The starting design was an 88-residue minibinder against TsaB, a gammaproteobacterial tRNA threonylcarbamoyladenosine biosynthesis protein.

Target sequence: MTNILAIETSSVYCSIGLAKNKEIYIEHSQEENTHGKNIFGFIDNLLEKSQLEKEELDFIALSVGPGSFTGLRVGCSVAQGLAFGLQKKILPLSSLMVLAQTVFLEHKAKELFIVKEAHMNDLYVGKFIRKNNDIALPLINDTAIKKTELSDFISSDNKEAICSDCHEFLDYLIKPSLLETNNHAKGLLHLASYLDDKDARLKNPEEVYPAYLSGTDQWKRAK

Starting binder sequence: MTFLEILEILEEILNEPEKSAKESLKSVMDFIQKVLEKEKDEDDIKALRLIKRIADQFEDVDEEDAEEYKLAVKWFVKFKKEEVKKKQ

All structures were computer models, and every effect on binding was predicted from them rather than measured.

The binder met the target with helices 3 and 4 and the loop between them. On helix 3, K46, A47 and L50 gathered around target F84, while R53 hydrogen-bonded to target Y209 and the backbone of target E206 and V208. Binder Q57, D60 and Y69 surrounded target R73. On helix 4, W75, F76 and F79 covered a largely nonpolar patch formed by target F40, G81, L82, G85 and L86, and binder K86 made a salt bridge with target E55.

The D44N variant showed essentially unchanged predicted binding to the target. Neither the aspartate nor the asparagine at this helix 3 position kept up a contact with the target, so losing the charge probably mattered little. The starting design remained the incumbent.

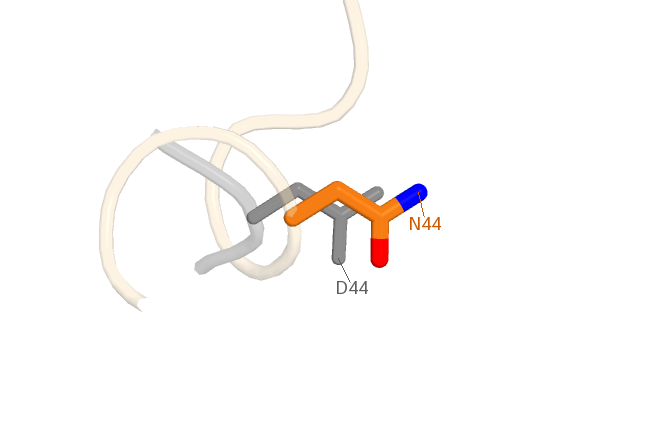
Binder D44N, with the old side chain gray and the new one orange; target residues, blue in close-ups, are too distant to appear here. Only one of the repeated predictions is pictured each time, with dashes for its possible hydrogen bonds; a bond that most other predictions lack is treated as absent in the text.

Against the incumbent, E64D likely tied on predicted binding. The substitution shortened an acidic side chain on helix 4 that had no lasting target partner at either length, and it was not kept.

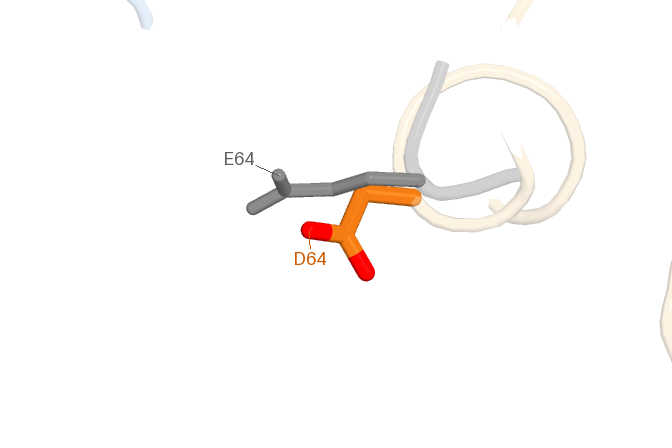
Binder E64D, with no target residue near enough to draw.

Together, D60S and F79L left predicted affinity about where it was. In the loop, serine replaced the salt bridge to target R73 with a hydrogen bond. On helix 4, leucine still lay against target K54 and L82 but no longer reached G85 and L86. The smaller side chains apparently preserved enough of the interface, though neither was carried forward.

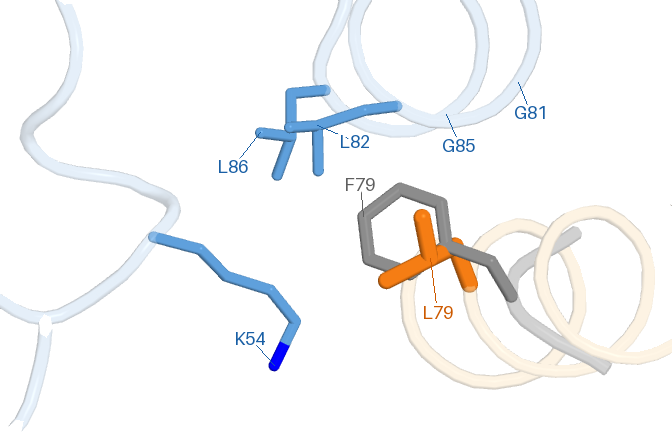
Binder F79L beside target K54, G81, L82, G85 and L86.

The L71R variant showed about the same computed binding as the incumbent. On helix 4, leucine had only grazed target G36 and F40, whereas arginine rested against F40, and binder Q57 gained a hydrogen bond to target S77. The added contacts brought no evident benefit, and the incumbent stayed.

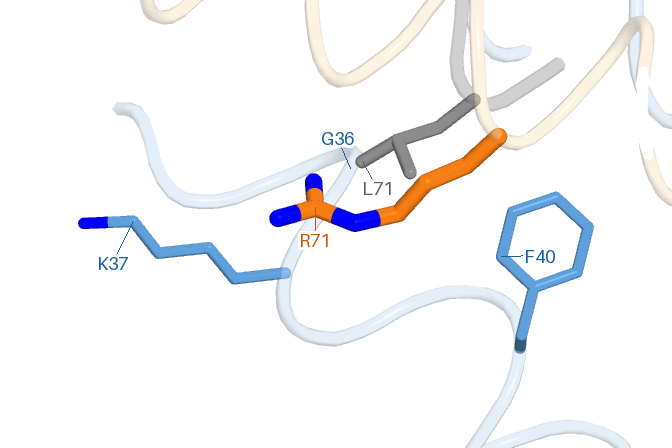
Binder L71R near target G36, K37 and F40.

Against the incumbent, A47L with L50Q was predicted to lose on binding. Both original helix 3 residues had touched target F84, and L50 also met target Q80. The variant could not be placed reliably, so its contacts were unknown. Crowding at position 47 or a polar amide in place of the nonpolar L50 could have spoiled the fit, but the substitutions were not tested apart.

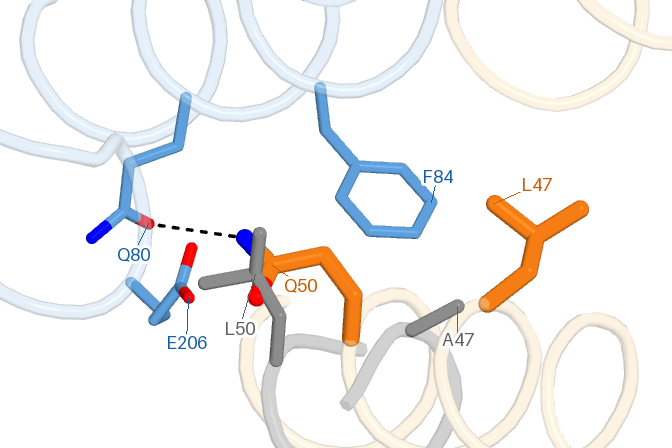
Binder A47L and L50Q with target Q80, F84 and E206.

F79Y kept the binder's modelled affinity roughly unchanged. Tyrosine retained the helix 4 contacts with target K54, G85 and L86 but lost the one with L82. The extra hydroxyl seemed tolerable in this background, and the incumbent kept its phenylalanine.

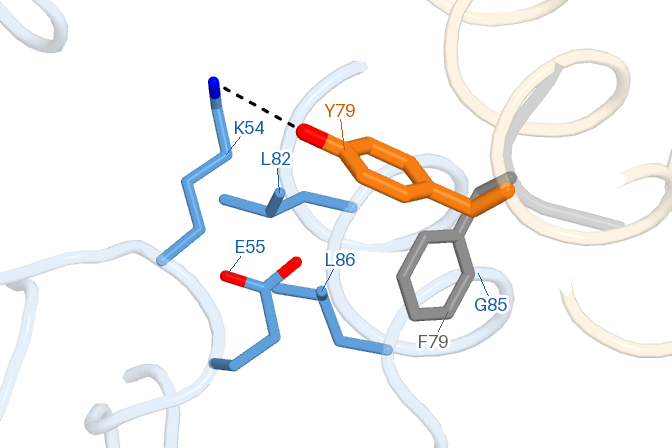
Binder F79Y among target K54, E55, L82, G85 and L86, with the old binder overlaid on the new pose.

The variant carrying R53K and F76D showed reduced predicted binding and gave no dependable pose. Lysine on helix 3 may have been unable to reproduce arginine's hydrogen bonds to target E206, V208 and Y209. On helix 4, aspartate put a charge where phenylalanine had covered target G81, and burying an unpaired charge is usually costly. Either substitution could have been responsible.

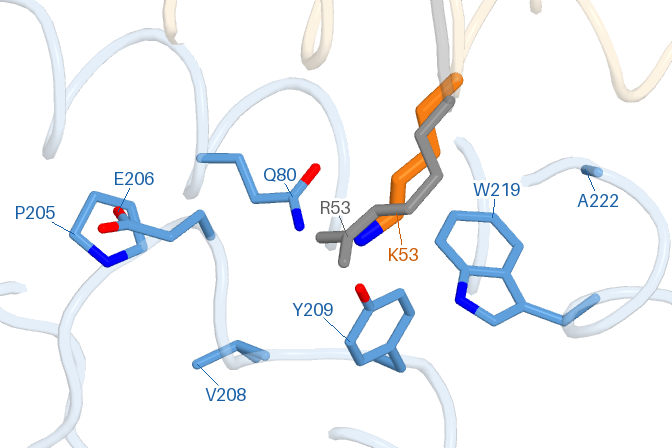
Binder R53K near target Q80, P205, E206, V208 and Y209.

Set against the incumbent, F76H with F79Y likely lost on computed binding. The original rings had covered target G81 and the nearby L82, G85 and L86, while the placement of their replacements was uncertain. Because F79Y alone had been neutral in this background, suspicion fell on the histidine, perhaps too polar for the surface over target G81.

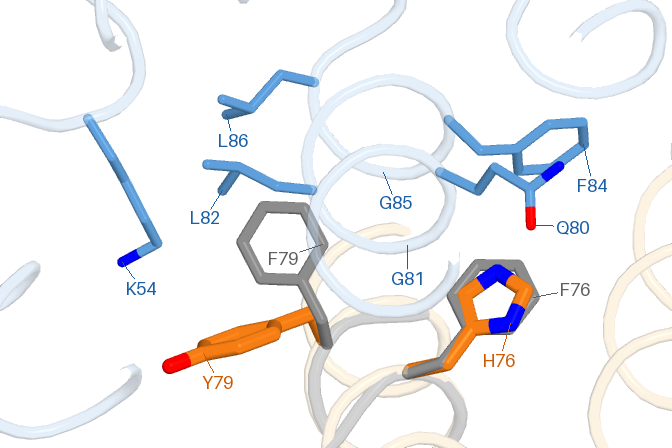
Binder F76H and F79Y, overlaid on the earlier design's pose, with target K54, G81, L82, F84 and G85.

Combining R53F with D60E lowered expected affinity, and the model found no trustworthy arrangement for the complex. A phenylalanine side chain could not donate the hydrogen bonds that R53 had made to target E206, V208 and Y209, a plausible cause of the loss. The longer acid at loop position 60 might also have disturbed the salt bridge to target R73.

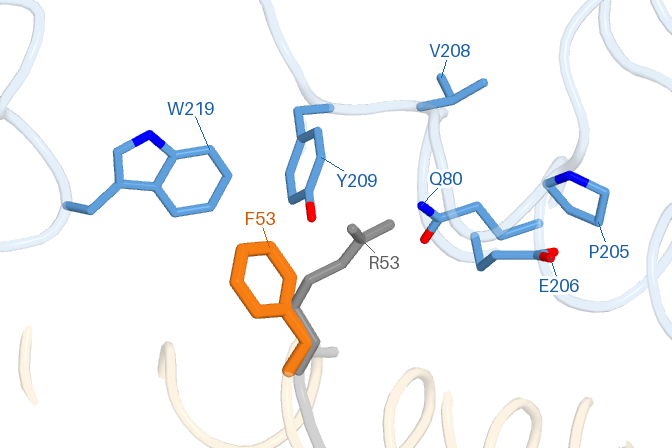
Binder R53F, overlaid on the earlier design's pose, near target E206, V208, Y209 and W219.

The E83R variant showed improved predicted binding to the target. Glutamate on helix 4 had simply rested against target G85. Arginine hydrogen-bonded to that residue's backbone and formed a salt bridge with target E55, suggesting that a long, positively charged donor suited this acidic edge of the site. This variant became the incumbent.

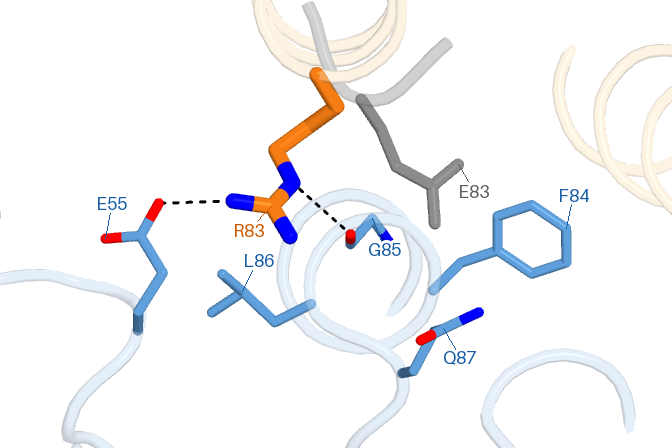
Binder E83R with target E55, F84, G85, L86 and Q87.

Against the new incumbent, F76Y was predicted to lose heavily on binding. Phenylalanine had sat against target G81 and F84, and the tyrosine variant had no reliable placement. Glycine lets a neighbouring helix approach closely, so there may have been neither room nor a hydrogen-bonding partner for the added hydroxyl.

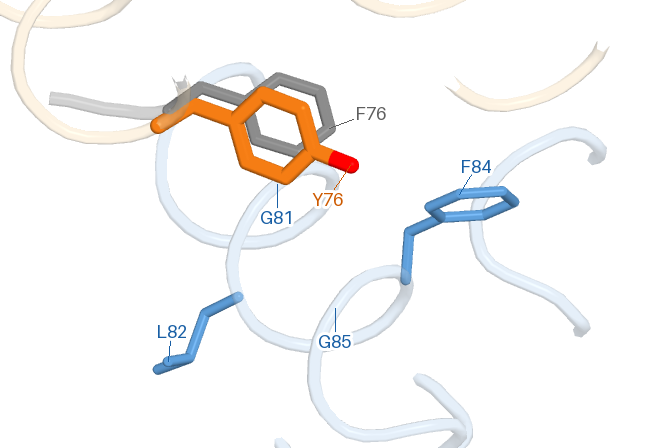
Binder F76Y facing target G81, L82, F84 and G85.

E68R together with R83E sharply lowered predicted affinity and left the pose unresolved. On helix 4, E68 had lain against target G36 and hydrogen-bonded to its backbone, while R83 had engaged target E55 and G85. Reverting position 83 presumably surrendered the earlier gain. Arginine at 68 could not act as an acceptor in glutamate's place, though its share of the loss was not isolated.

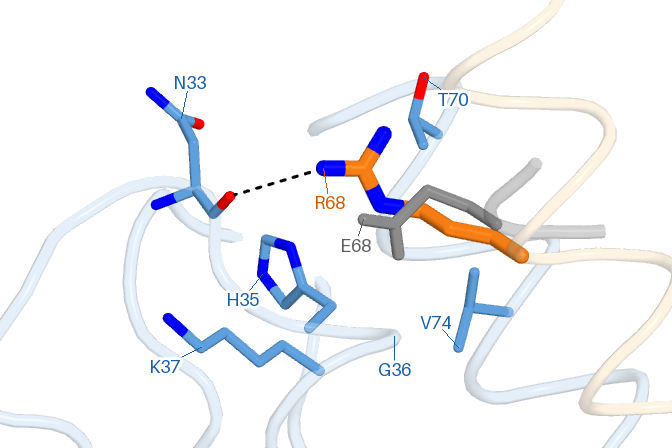
Binder E68R near target H35, G36, K37, T70 and V74.

The D60T variant showed weaker modelled binding. In the incumbent's model, this loop aspartate only brushed target K220 and K223, whereas threonine hydrogen-bonded to target R73. The contacts did not explain the decline, and D60 stayed.

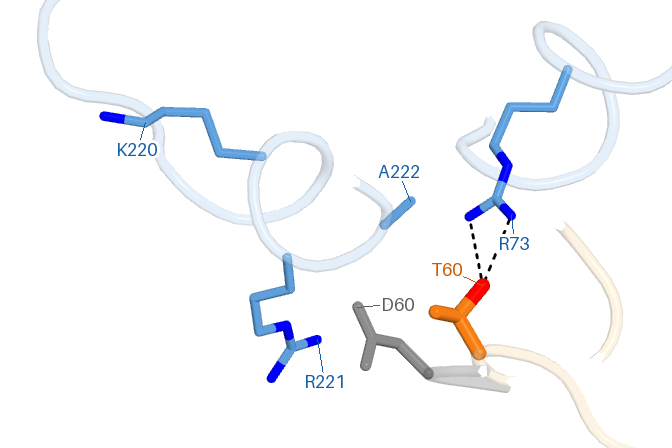
Binder D60T with target R73, K220, R221 and A222.

Against the incumbent, now carrying R83, F79Y likely lost on predicted binding. Tyrosine held on to target K54 but gave up L82, G85 and L86. The salt bridge from binder R83 to target E55 also disappeared, as did the packing of binder Q57 and V61 against target R73 and F69, respectively. A substitution that had been neutral earlier may have become costly because it disturbed the arrangement R83 relied on.

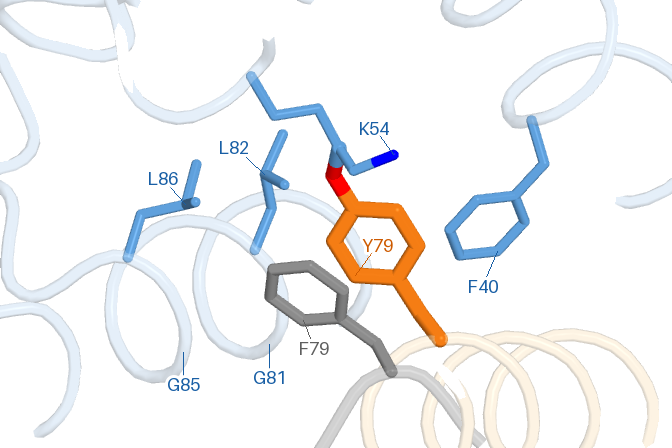
Binder F79Y among target F40, K54, L82, G85 and L86.

V61E paired with R83Y lowered computed affinity. In the loop, glutamate exchanged valine's contact with target F69 for a salt bridge to target R73. Tyrosine met target G85 and Q87, hydrogen-bonding to the latter, but lacked arginine's bridge to target E55. Elsewhere, binder E82 gained a salt bridge to target K54, while binder D65 lost its hydrogen bond to target T70, and binder W75 and F79 slipped off target G81 and G85, respectively. The new contacts apparently did not repay those lost.

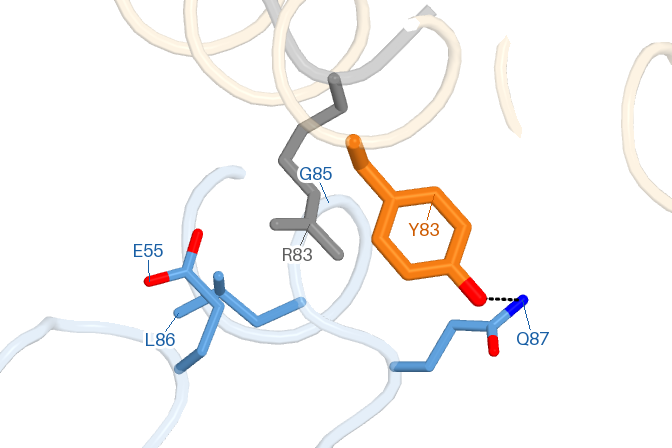
Binder R83Y beside target E55, G85, L86 and Q87.

The variant with K46R and V61M showed greatly improved predicted binding. On helix 3, arginine kept lysine's contact with target F84 and added a salt bridge to target E206. In the loop, methionine lay along target R73, whereas valine had touched target F69. Better charge pairing, the reach of a flexible nonpolar side chain, or both could have accounted for the gain. Both substitutions joined E83R in the incumbent.

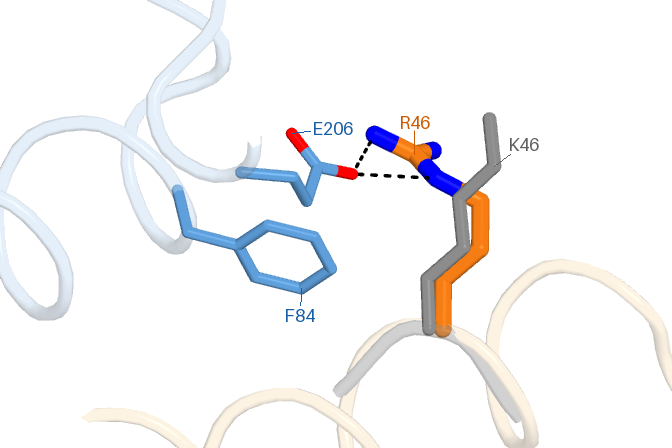
Binder K46R with target F84 and E206.

Against that incumbent, F76V likely won on modelled binding, and it was kept. Valine still covered target G81 but no longer touched F84. Binder Y69 gained contact with target S77, while binder W75 lost its contact with target G81. A compact nonpolar side chain may have let helix 4 settle more comfortably, without the polarity that aspartate, histidine and tyrosine had brought to this position.

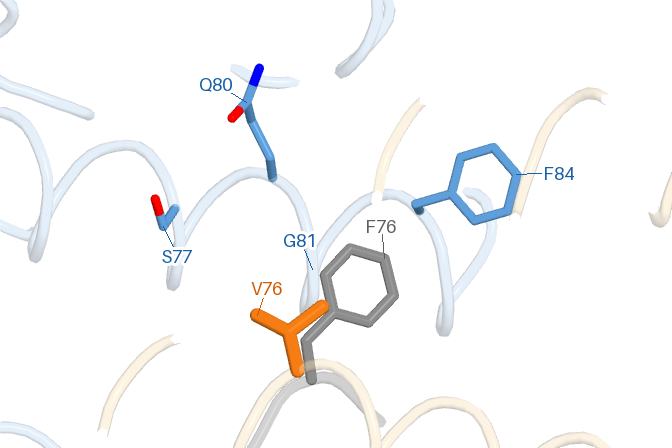
Binder F76V facing target S77, Q80, G81 and F84.

The best design overall carried K46R, V61M, F76V and E83R. Its predicted binding was far better than that of the start, and its interface was modelled with confidence.

Final binder sequence: MTFLEILEILEEILNEPEKSAKESLKSVMDFIQKVLEKEKDEDDIRALRLIKRIADQFEDMDEEDAEEYKLAVKWVVKFKKERVKKKQ

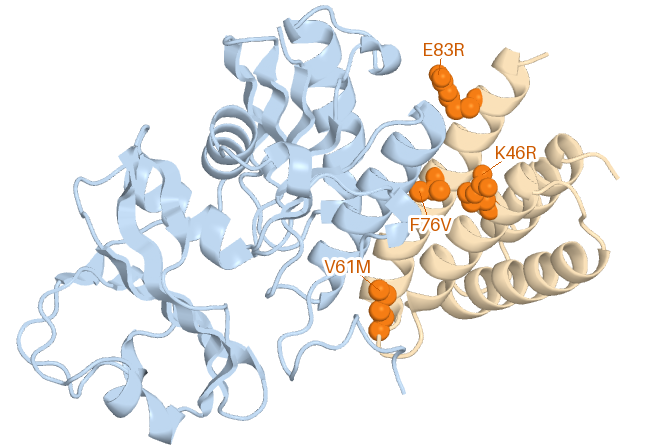
The final complex, with the target pale blue, the binder pale orange and the side chains that differ from the start shown as orange spheres.

The predictions favored a nonpolar centre over the target helix running from R73 to L86. Binder A47 and L50 met target F84, I54 and Y69 met target S77, and W75 and F79 covered the patch around target L82. At binder position 76, opposite target G81, small and nonpolar valine was preferred to phenylalanine. Phenylalanine remained the safest choice at 79, although leucine was tolerated alongside D60S.

Around that centre, the predictions favored arginine at binder position 83 for target E55 and the G85 backbone, and retained it at 53 for target Y209 and the neighbouring backbone. Arginine at 46 and methionine at 61 were favored as a pair, but the salt bridge from R46 to target E206 was absent from the final model and could not be counted on. Binder D60, D65 and E68 supplied acidic partners for target R73, T70 and the backbone of H35 and G36, respectively.

The clearest things to avoid were polar side chains at binder position 76 and, with R83 present, tyrosine at 79 or threonine at 60. Replacing R53, reversing the charge at 68, or enlarging 47 while making 50 polar also went with poorer predicted binding, though only paired substitutions tested these. The conservative substitutions at 44 and 64, which had no steady hold on the target, offered no predicted gain.